Target, a PilZ domain-containing protein from Pseudomonadota: MSQIDPNETQTMFKPVHRDRRALPRVTLSCPGKVILPGGDVVNVMIYDLSRDGLQIRCGKKAAHAINPSGKAVKDGAAPLEIQVLFYVPLDSGKGRVKAKGKLMYFSLIAPDIVTLGLKFKSISSSGVEHLRSVVKSALEAL

Starting binder, a 64-residue, three-helix minibinder: QSEEEIRAQIQTAIVIAQAIISAKGKPSSKAESIFRRMQREAKNGELTKEELKKFLRELLKELQ

Folding the sequences together gives this model.
């Protein structure tokens, strides 16, 4: 099994147990990248995944590069579309997932941690197939 | 692996499946029905590993 992320010992998905009486919702810790309109890339963490979208966390400088206005749909701003790239583990290696989302919220949650909430707009077709494989493998393993 | 780890893996897979469905636009009425039934049953008590697996299988059928 080859590994691509040498700076952390973390796997792509580290689910955290949540309230058992609520709908499934997981906290994940997954390195990712945001692709800016000019093609520049910003490193982020994919922190939370839900039915409707995902949460990204990054430092203030990265957050400013992604969203210079500092406003989101929650603040009445027009939807900013953000493209995110991350990898998921497959039996054959790693699968690249590209997703687009609308920036719904944007806030500082610690001295140098900004959280960005994205609502899914699309996932690339190859990304969908990789995610389907993850789901299928999890079901077959269990 | 502990029972809690297995449950978390199934829950993660469920969330991923739902995210795929959501990313394709409006979910089918069948997908929405699965989600609502899951919400309802979760409020009535903790879902077992077997119940979570059942919902995951249903969701997997809704993926393309």
């Amino acid at each position: 099994m080859s590994q691509i992320d040498p700076n952390e010992t973390q796997t792509m998905f580290k689910p955290v147990h949540r309230d058992r009486r609520a709908l499934p919702r997981v906290t994940l810790s997954c390195p990712g990248k945001v692709i800016l309109p000019g093609g520049d890339v910003v490193n982020v963490m994919i922190y939370d995944l839900s039915r409707d979208g995902l949460q990204i966390r990054c430092g203030k400088k990265a957050a400013h590069a992604i969203n210079p206005s500092g406003k989101a749909v929650k603040d009445g701003a027009a939807p900013l579309e953000i493209q995110v790239l991350f990898y998921v583990p497959l039996d054959s290696g790693k699968g690249r997932v590209k997703a687009k989302g609308k920036l719904m919220y944007f806030s500082l949650i610690a001295p140098d941690i900004v959280t960005l909430g994205l609502k899914f707009k699309s996932i690339s077709s190859s990304g969908v197939e990789h995610l389907r494989s993850v789901v299928k493998s999890a079901l077959e393993a269990l | 692996q502990s029972e809690e780890e297995i449950r978390a893996q199934i829950q993660t897979a469920i969330v991923i499946a739902q995210a795929i469905i959501s990313a394709k636009g409006k979910p089918s009425s069948k997908a929405e029905s699965i989600f609502r039934r899951m919400q309802r049953e979760a409020k009535n008590g903790e879902l077992t590993k077997e119940e979570l697996k059942k919902f995951l299988r249903e969701l997997l059928k809704e993926l393309q």

The site combines a largely hydrophobic helical face (target V128, L131, V135, L139) and the terminal target L142 with a strand patch (target L49, S50, R51, F120) and a loop around target P24. Binder helix 1 runs across the site, helix 2 meets the loop and target R51, and helix 3 follows the target helix.

Every structure and binding effect described here is a computational prediction, not a measurement. Each design is built on and compared with the parent, the best design so far. Residues belong to the binder unless assigned to the target.

## Design 1: A23K, R57K, L63N

A23 in helix 1 rests on target F120, S122 and I123, while R57 and L63 in helix 3 touch target L139 and R132, respectively. Following these swaps, the modelled complex is less stable, and the parent stays. No reliable pose emerges, so contacts cannot identify the cause.

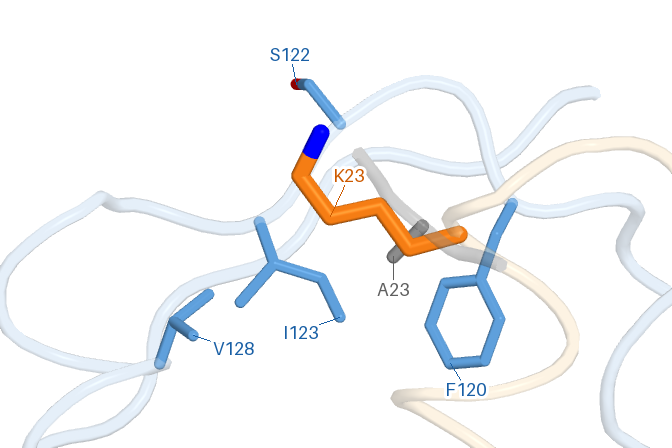
A23K beside target F120, S122, I123 and V128, with the old side chain gray, the new one orange and target residues blue. Only one of the repeated predictions is pictured each time, with dashes for its possible hydrogen bonds; the discussion ignores those that don't recur across predictions.

## Design 2: F35Y

F35 in helix 2 lies against target R51. The predicted outcome of F35Y is a gain of affinity, and the swap is carried forward. Tyrosine keeps the same contact; its hydroxyl may suit the polar surroundings of an arginine better than a bare ring does.

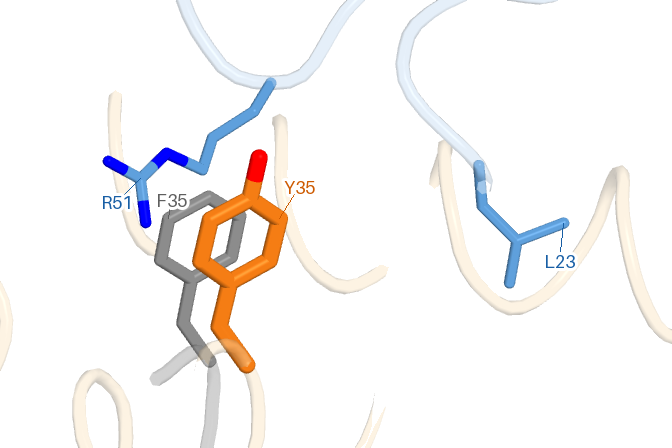
F35Y with target L23 and R51.

## Design 3: E5Q, A42L

E5 in helix 1 has no lasting partner, and A42 in helix 2 touches target R21. On this prediction, the pair would make binding weaker, so neither is kept. Neither new residue holds a target contact, and the binder shifts, parting M38 from target L23. Leucine may fit poorly beside the loop in this pose, though its effect is not isolated.

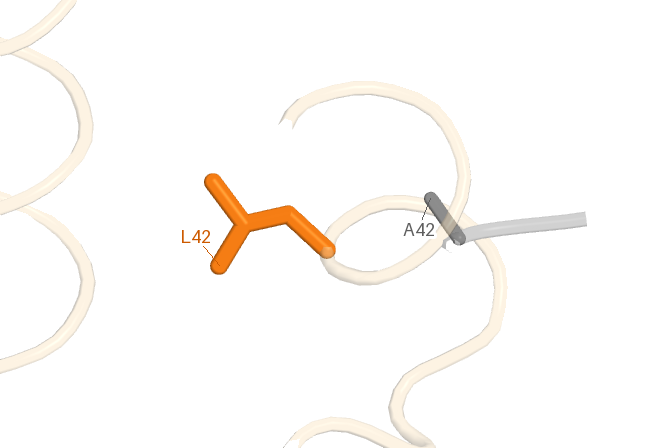
A42L, with the old binder overlaid on the new pose and no target residue near enough to draw.

## Design 4: V15T, A42M

V15 in helix 1 sits against target V26, L49 and S50, and A42 against target R21. It would seem that these swaps leave predicted affinity lower, and the parent stands. T15 only grazes target L28 and L49, while M42 finds no steady partner in the shifted pose. A hydroxyl plausibly suits this mostly nonpolar patch less than valine's methyl, but either swap could be responsible.

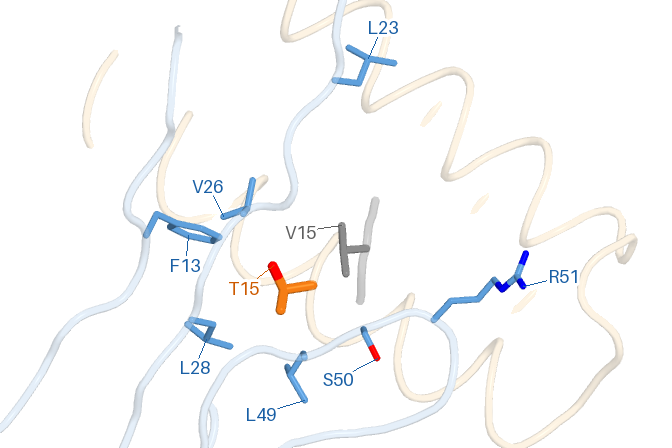
V15T with nearby target residues, including V26, L28, L49 and S50.

## Design 5: R7A, A8V

In helix 1, R7 lies near the like charge of target R20, and A8 makes no regular contact. One would expect this variant to bind more weakly than the parent, and it is dropped. A7 touches target P24, but the binder moves, separating V15 from target V26 and S50, and Y35 from target R51. Those losses may outweigh any relief from charge repulsion.

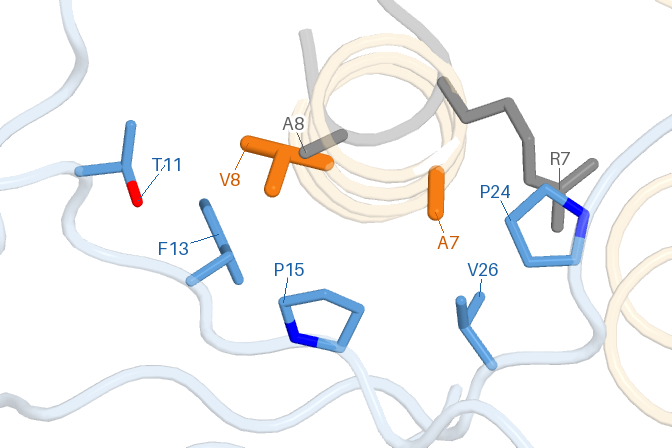
R7A and A8V near target F13, P24 and V26, with the old binder overlaid on the new pose.

## Design 6: A19I, I20L

In helix 1, A19 touches target F120, and I20 meets target V128, L131 and R132. Following these swaps, the computed complex is more stable, and both enter the parent. The pose adjusts, with L20 keeping the same partners and I19 spanning target L49, S50, R51 and F120. Fuller hydrophobic coverage of the strand patch is a likely reason, although the swaps are not tested separately.

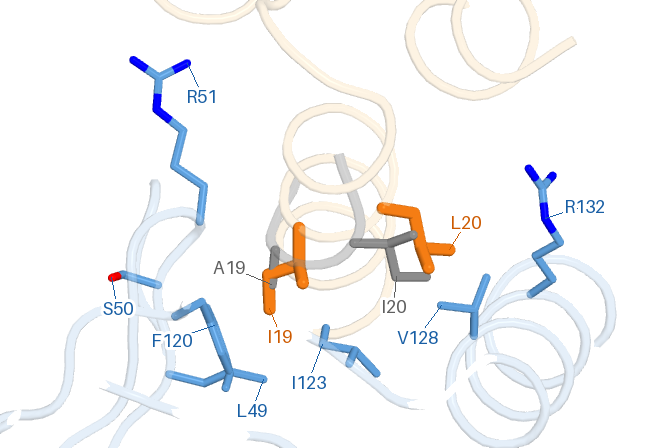
A19I and I20L among target L49, R51, F120, V128 and R132.

## Design 7: Q11R, K49R

Q11 in helix 1 brushes target V26, while K49 in helix 3 has no steady partner. The prediction for this pair is a gain of affinity, and both are kept. R11 hydrogen-bonds to the backbone of target D19 and leans on target L23; R49 just reaches target L142. Arginine's length and hydrogen-bond donors may help at either position.

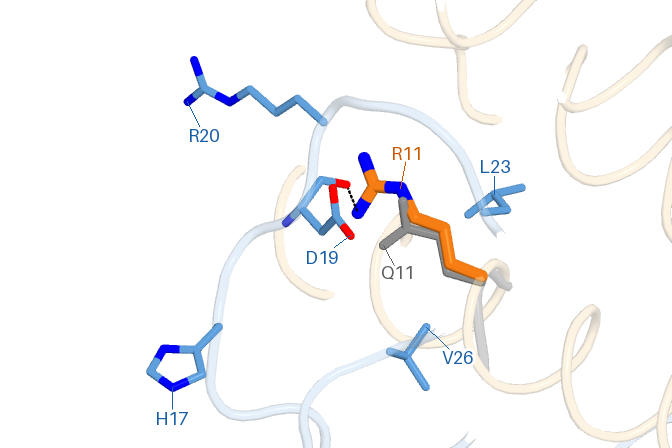
Q11R with target D19, R20, L23 and V26.

## Design 8: A13F, I19D

A13 in helix 1 lightly touches target V135 and A138, and I19 covers the strand patch. On this prediction, the swaps would make binding much weaker, and the parent stays. The binder adopts a different pose, with F13 against target F86, V88, P89, L131 and V134. D19 hydrogen-bonds to the backbone of target F120 but leaves target L49, S50 and R51. Bulk at 13 and a charge on a nonpolar surface at 19 could each be disruptive.

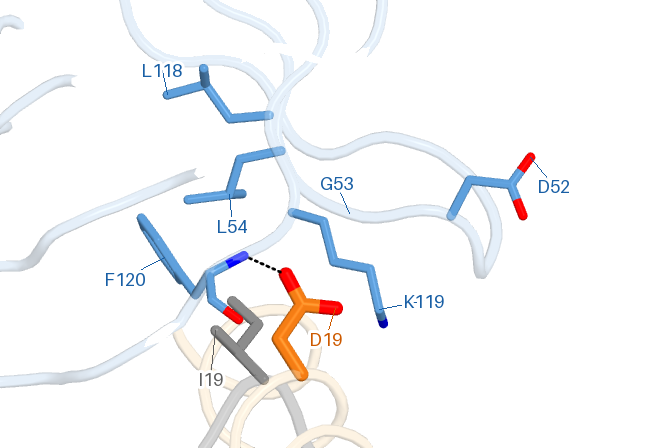
I19D near target D52, L54 and F120, with the old binder overlaid on the new pose.

## Design 9: A13V, K53E

A13 again starts beside target V135 and A138. K53 in helix 3 lies along target L139 and L142, hydrogen-bonding to the latter's backbone. These swaps appear to leave computed affinity far lower, and both are discarded. V13 settles against target V135 and A138 in a shifted pose, while E53 retains only target L139. Glutamate cannot replace lysine as a donor and may be repelled by the target's terminal carboxylate; added bulk at 13 may also contribute.

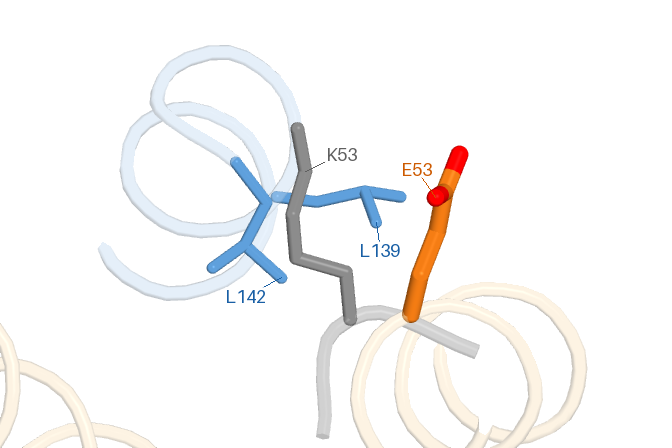
K53E beside target L139 and L142, with the old binder overlaid on the new pose.

## Design 10: E32D, Q39E

In helix 2, E32 forms a salt bridge with target R51, and Q39 skims target A22 and P24. One would expect this variant to bind about as tightly as the parent, which is retained. D32 preserves the salt bridge, and E39 only brushes target R21 and L23. A conserved charge and a marginal contact probably explain the similarity.

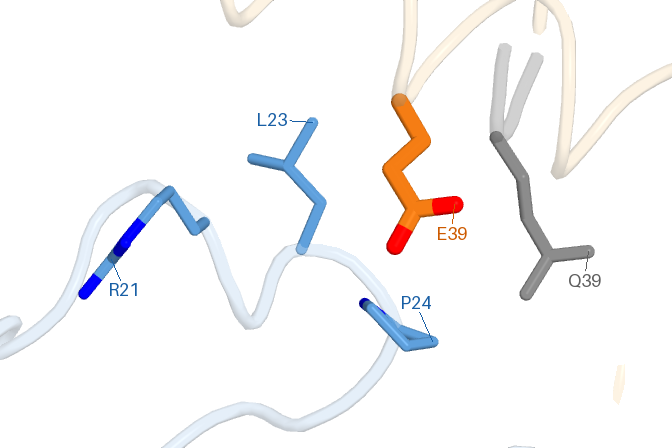
Q39E with target R21, L23 and P24.

## Design 11: A23E, A42L, K43N

In this parent, neither A23 nor K43 in helix 2 holds a target contact, and A42 grazes target R20 and R21. Following the swaps, the modelled complex is more stable, and all three are carried forward. E23 lightly meets target S122, I123 and V128, L42 rests on target P24, and N43 remains unpartnered. Added packing may explain the gain, but no swap is isolated. A42L also appears in the unfavorable design 3, so its value may depend on the surrounding sequence and pose.

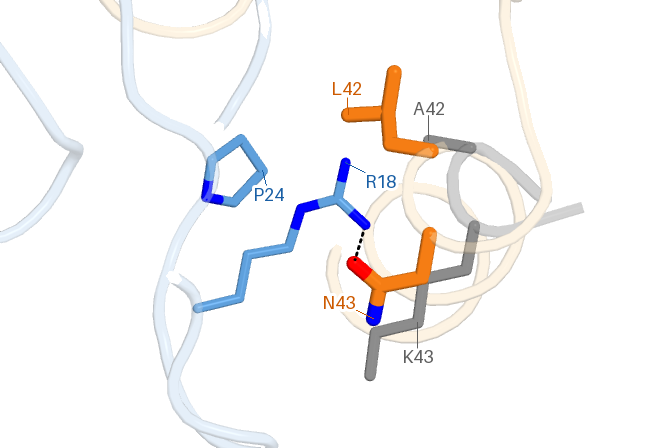
A42L and K43N near target R18 and P24, with the old binder overlaid on the new pose.

## Design 12: L63F

L63, at the end of helix 3, lies against target R132. The predicted outcome of L63F is a large loss of affinity, so leucine stays. F63 keeps that contact and adds a backbone hydrogen bond to it, but the pose shifts, taking A17 off target V135 and Y35 off target P24. The ring may be too bulky here, though contacts also form elsewhere and do not explain the size of the loss.

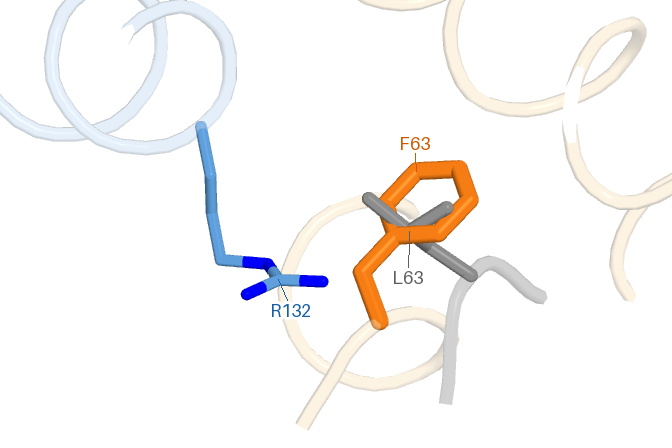
L63F beside target R132.

## Design 13: Q18G, K24Q

Q18 in helix 1 presses on target R51, while K24 in the following loop has no lasting contact. On this prediction, the pair would make binding stronger, and both join the parent. G18 makes a backbone hydrogen bond to target R51, and Q24 remains free. The binder shifts so that R7 bonds to the backbone of target M12 and lies on target F13. Removing the side chain at 18 may permit this seating, although K24Q could contribute.

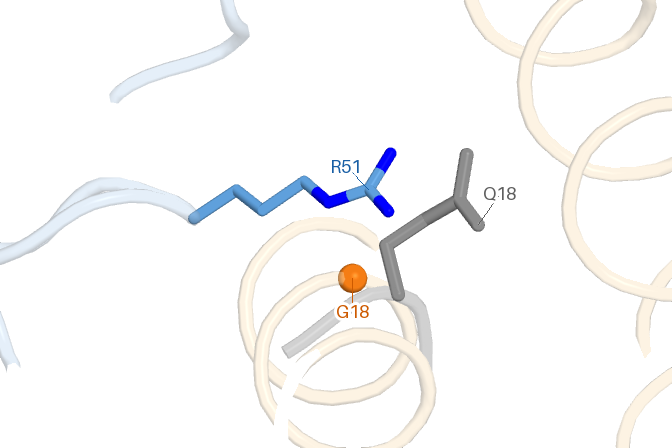
Q18G beside target R51.

## Design 14: L52A, K54R

In helix 3, L52 contacts target M12 and L142, and K54 has no regular partner. It would seem that these swaps leave predicted affinity about where it was, and the parent stands. A52 still grazes both target residues, and R54 stays free. Leucine's bulk appears dispensable, perhaps because R7 gains packing against target M12 and L47 against target F13.

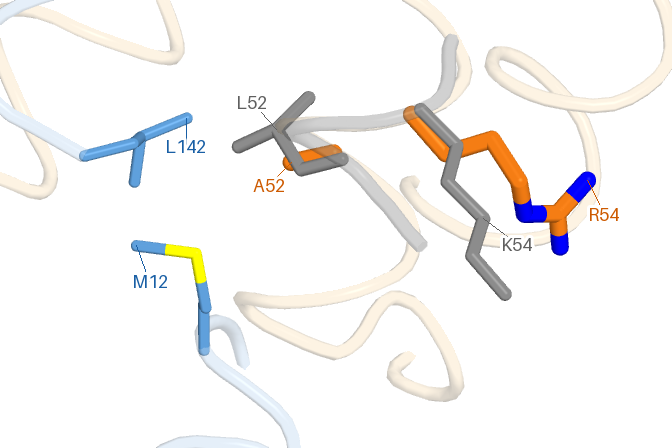
L52A and K54R with target M12 and L142.

## Design 15: Q1M, Q9I

The terminal Q1 has no steady contact, and Q9 in helix 1 touches target A138. One would expect this variant to bind more weakly than the parent, and it is set aside. M1 remains free and I9 keeps target A138, but I10 loses that residue and N43 loses target V16 and R20. The local contacts do not explain these changes.

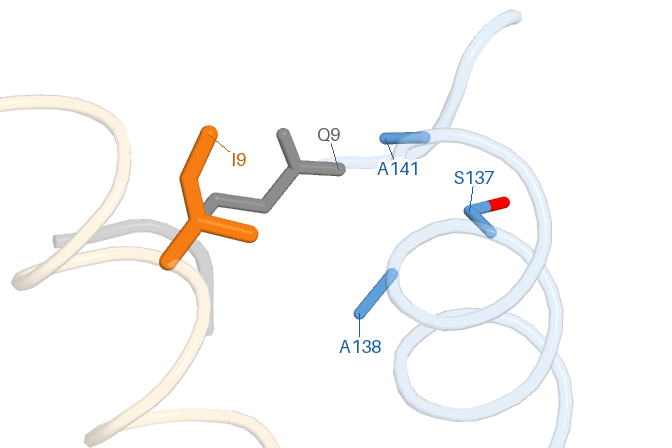
Q9I with target S137, A138 and A141.

## Design 16: E46Q, R49K, L60I

Loop residue E46 brushes target T11. In helix 3, R49 contacts target E8, M12 and L142, bonding to the last one's backbone, and L60 meets target V135 and K136. Following the swaps, the computed complex is less stable, and none is kept. Q46 and K49 hold no steady contacts in the shifted pose, while I60 touches target V135 and L139. Losing arginine's reach is a plausible cause, consistent with design 7, but neither design isolates it.

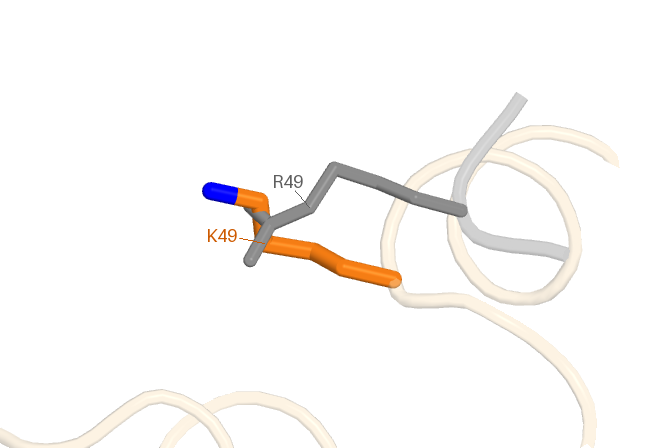
R49K, with the old binder overlaid on the new pose and no target residue near enough to draw.

## The best design and what the target favors

Design 13 is the best overall, with far better predicted binding than the start. It carries Q11R, Q18G, A19I, I20L, A23E, K24Q, F35Y, A42L, K43N and K49R, and its interface is modelled with confidence.

Final binder: QSEEEIRAQIRTAIVIAGILISEQGKPSSKAESIYRRMQRELNNGELTREELKKFLRELLKELQ

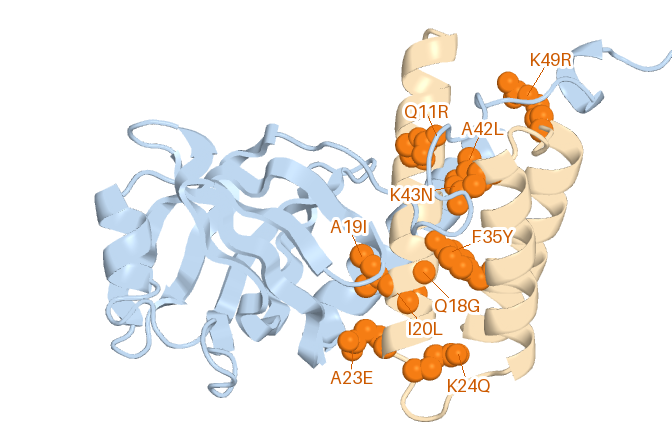
The final complex, with the target pale blue, the binder pale orange and side chains that differ from the start as orange spheres.

The predictions favor an aliphatic center on helix 1: V15 and I19 on the strand patch around target L49, and I16 and L20 against the helix around target L131. Small residues are favored at 13 and 18. Target R51 is best surrounded by hydrogen bonds from the G18 backbone and S22, an acid at 32 and tyrosine at 35.

At the edges, the favored design holds the target's N-terminal region and loop with R7, R11 and L42 on target F13, and with the polar Q39 and N43 bonding to the target backbone. E23 bonds to the backbone of target I123. On helix 3, long basic residues, R49 and K53, engage target E8 and L142, while L56 and L60 cover the target helix.

The clearest thing to avoid is phenylalanine at 63, which alone brings a large predicted loss. Evidence from combined swaps also argues against larger residues at 13, a polar residue at 15, acids at 19 or 53, and shortening the arginines at 7 and 49.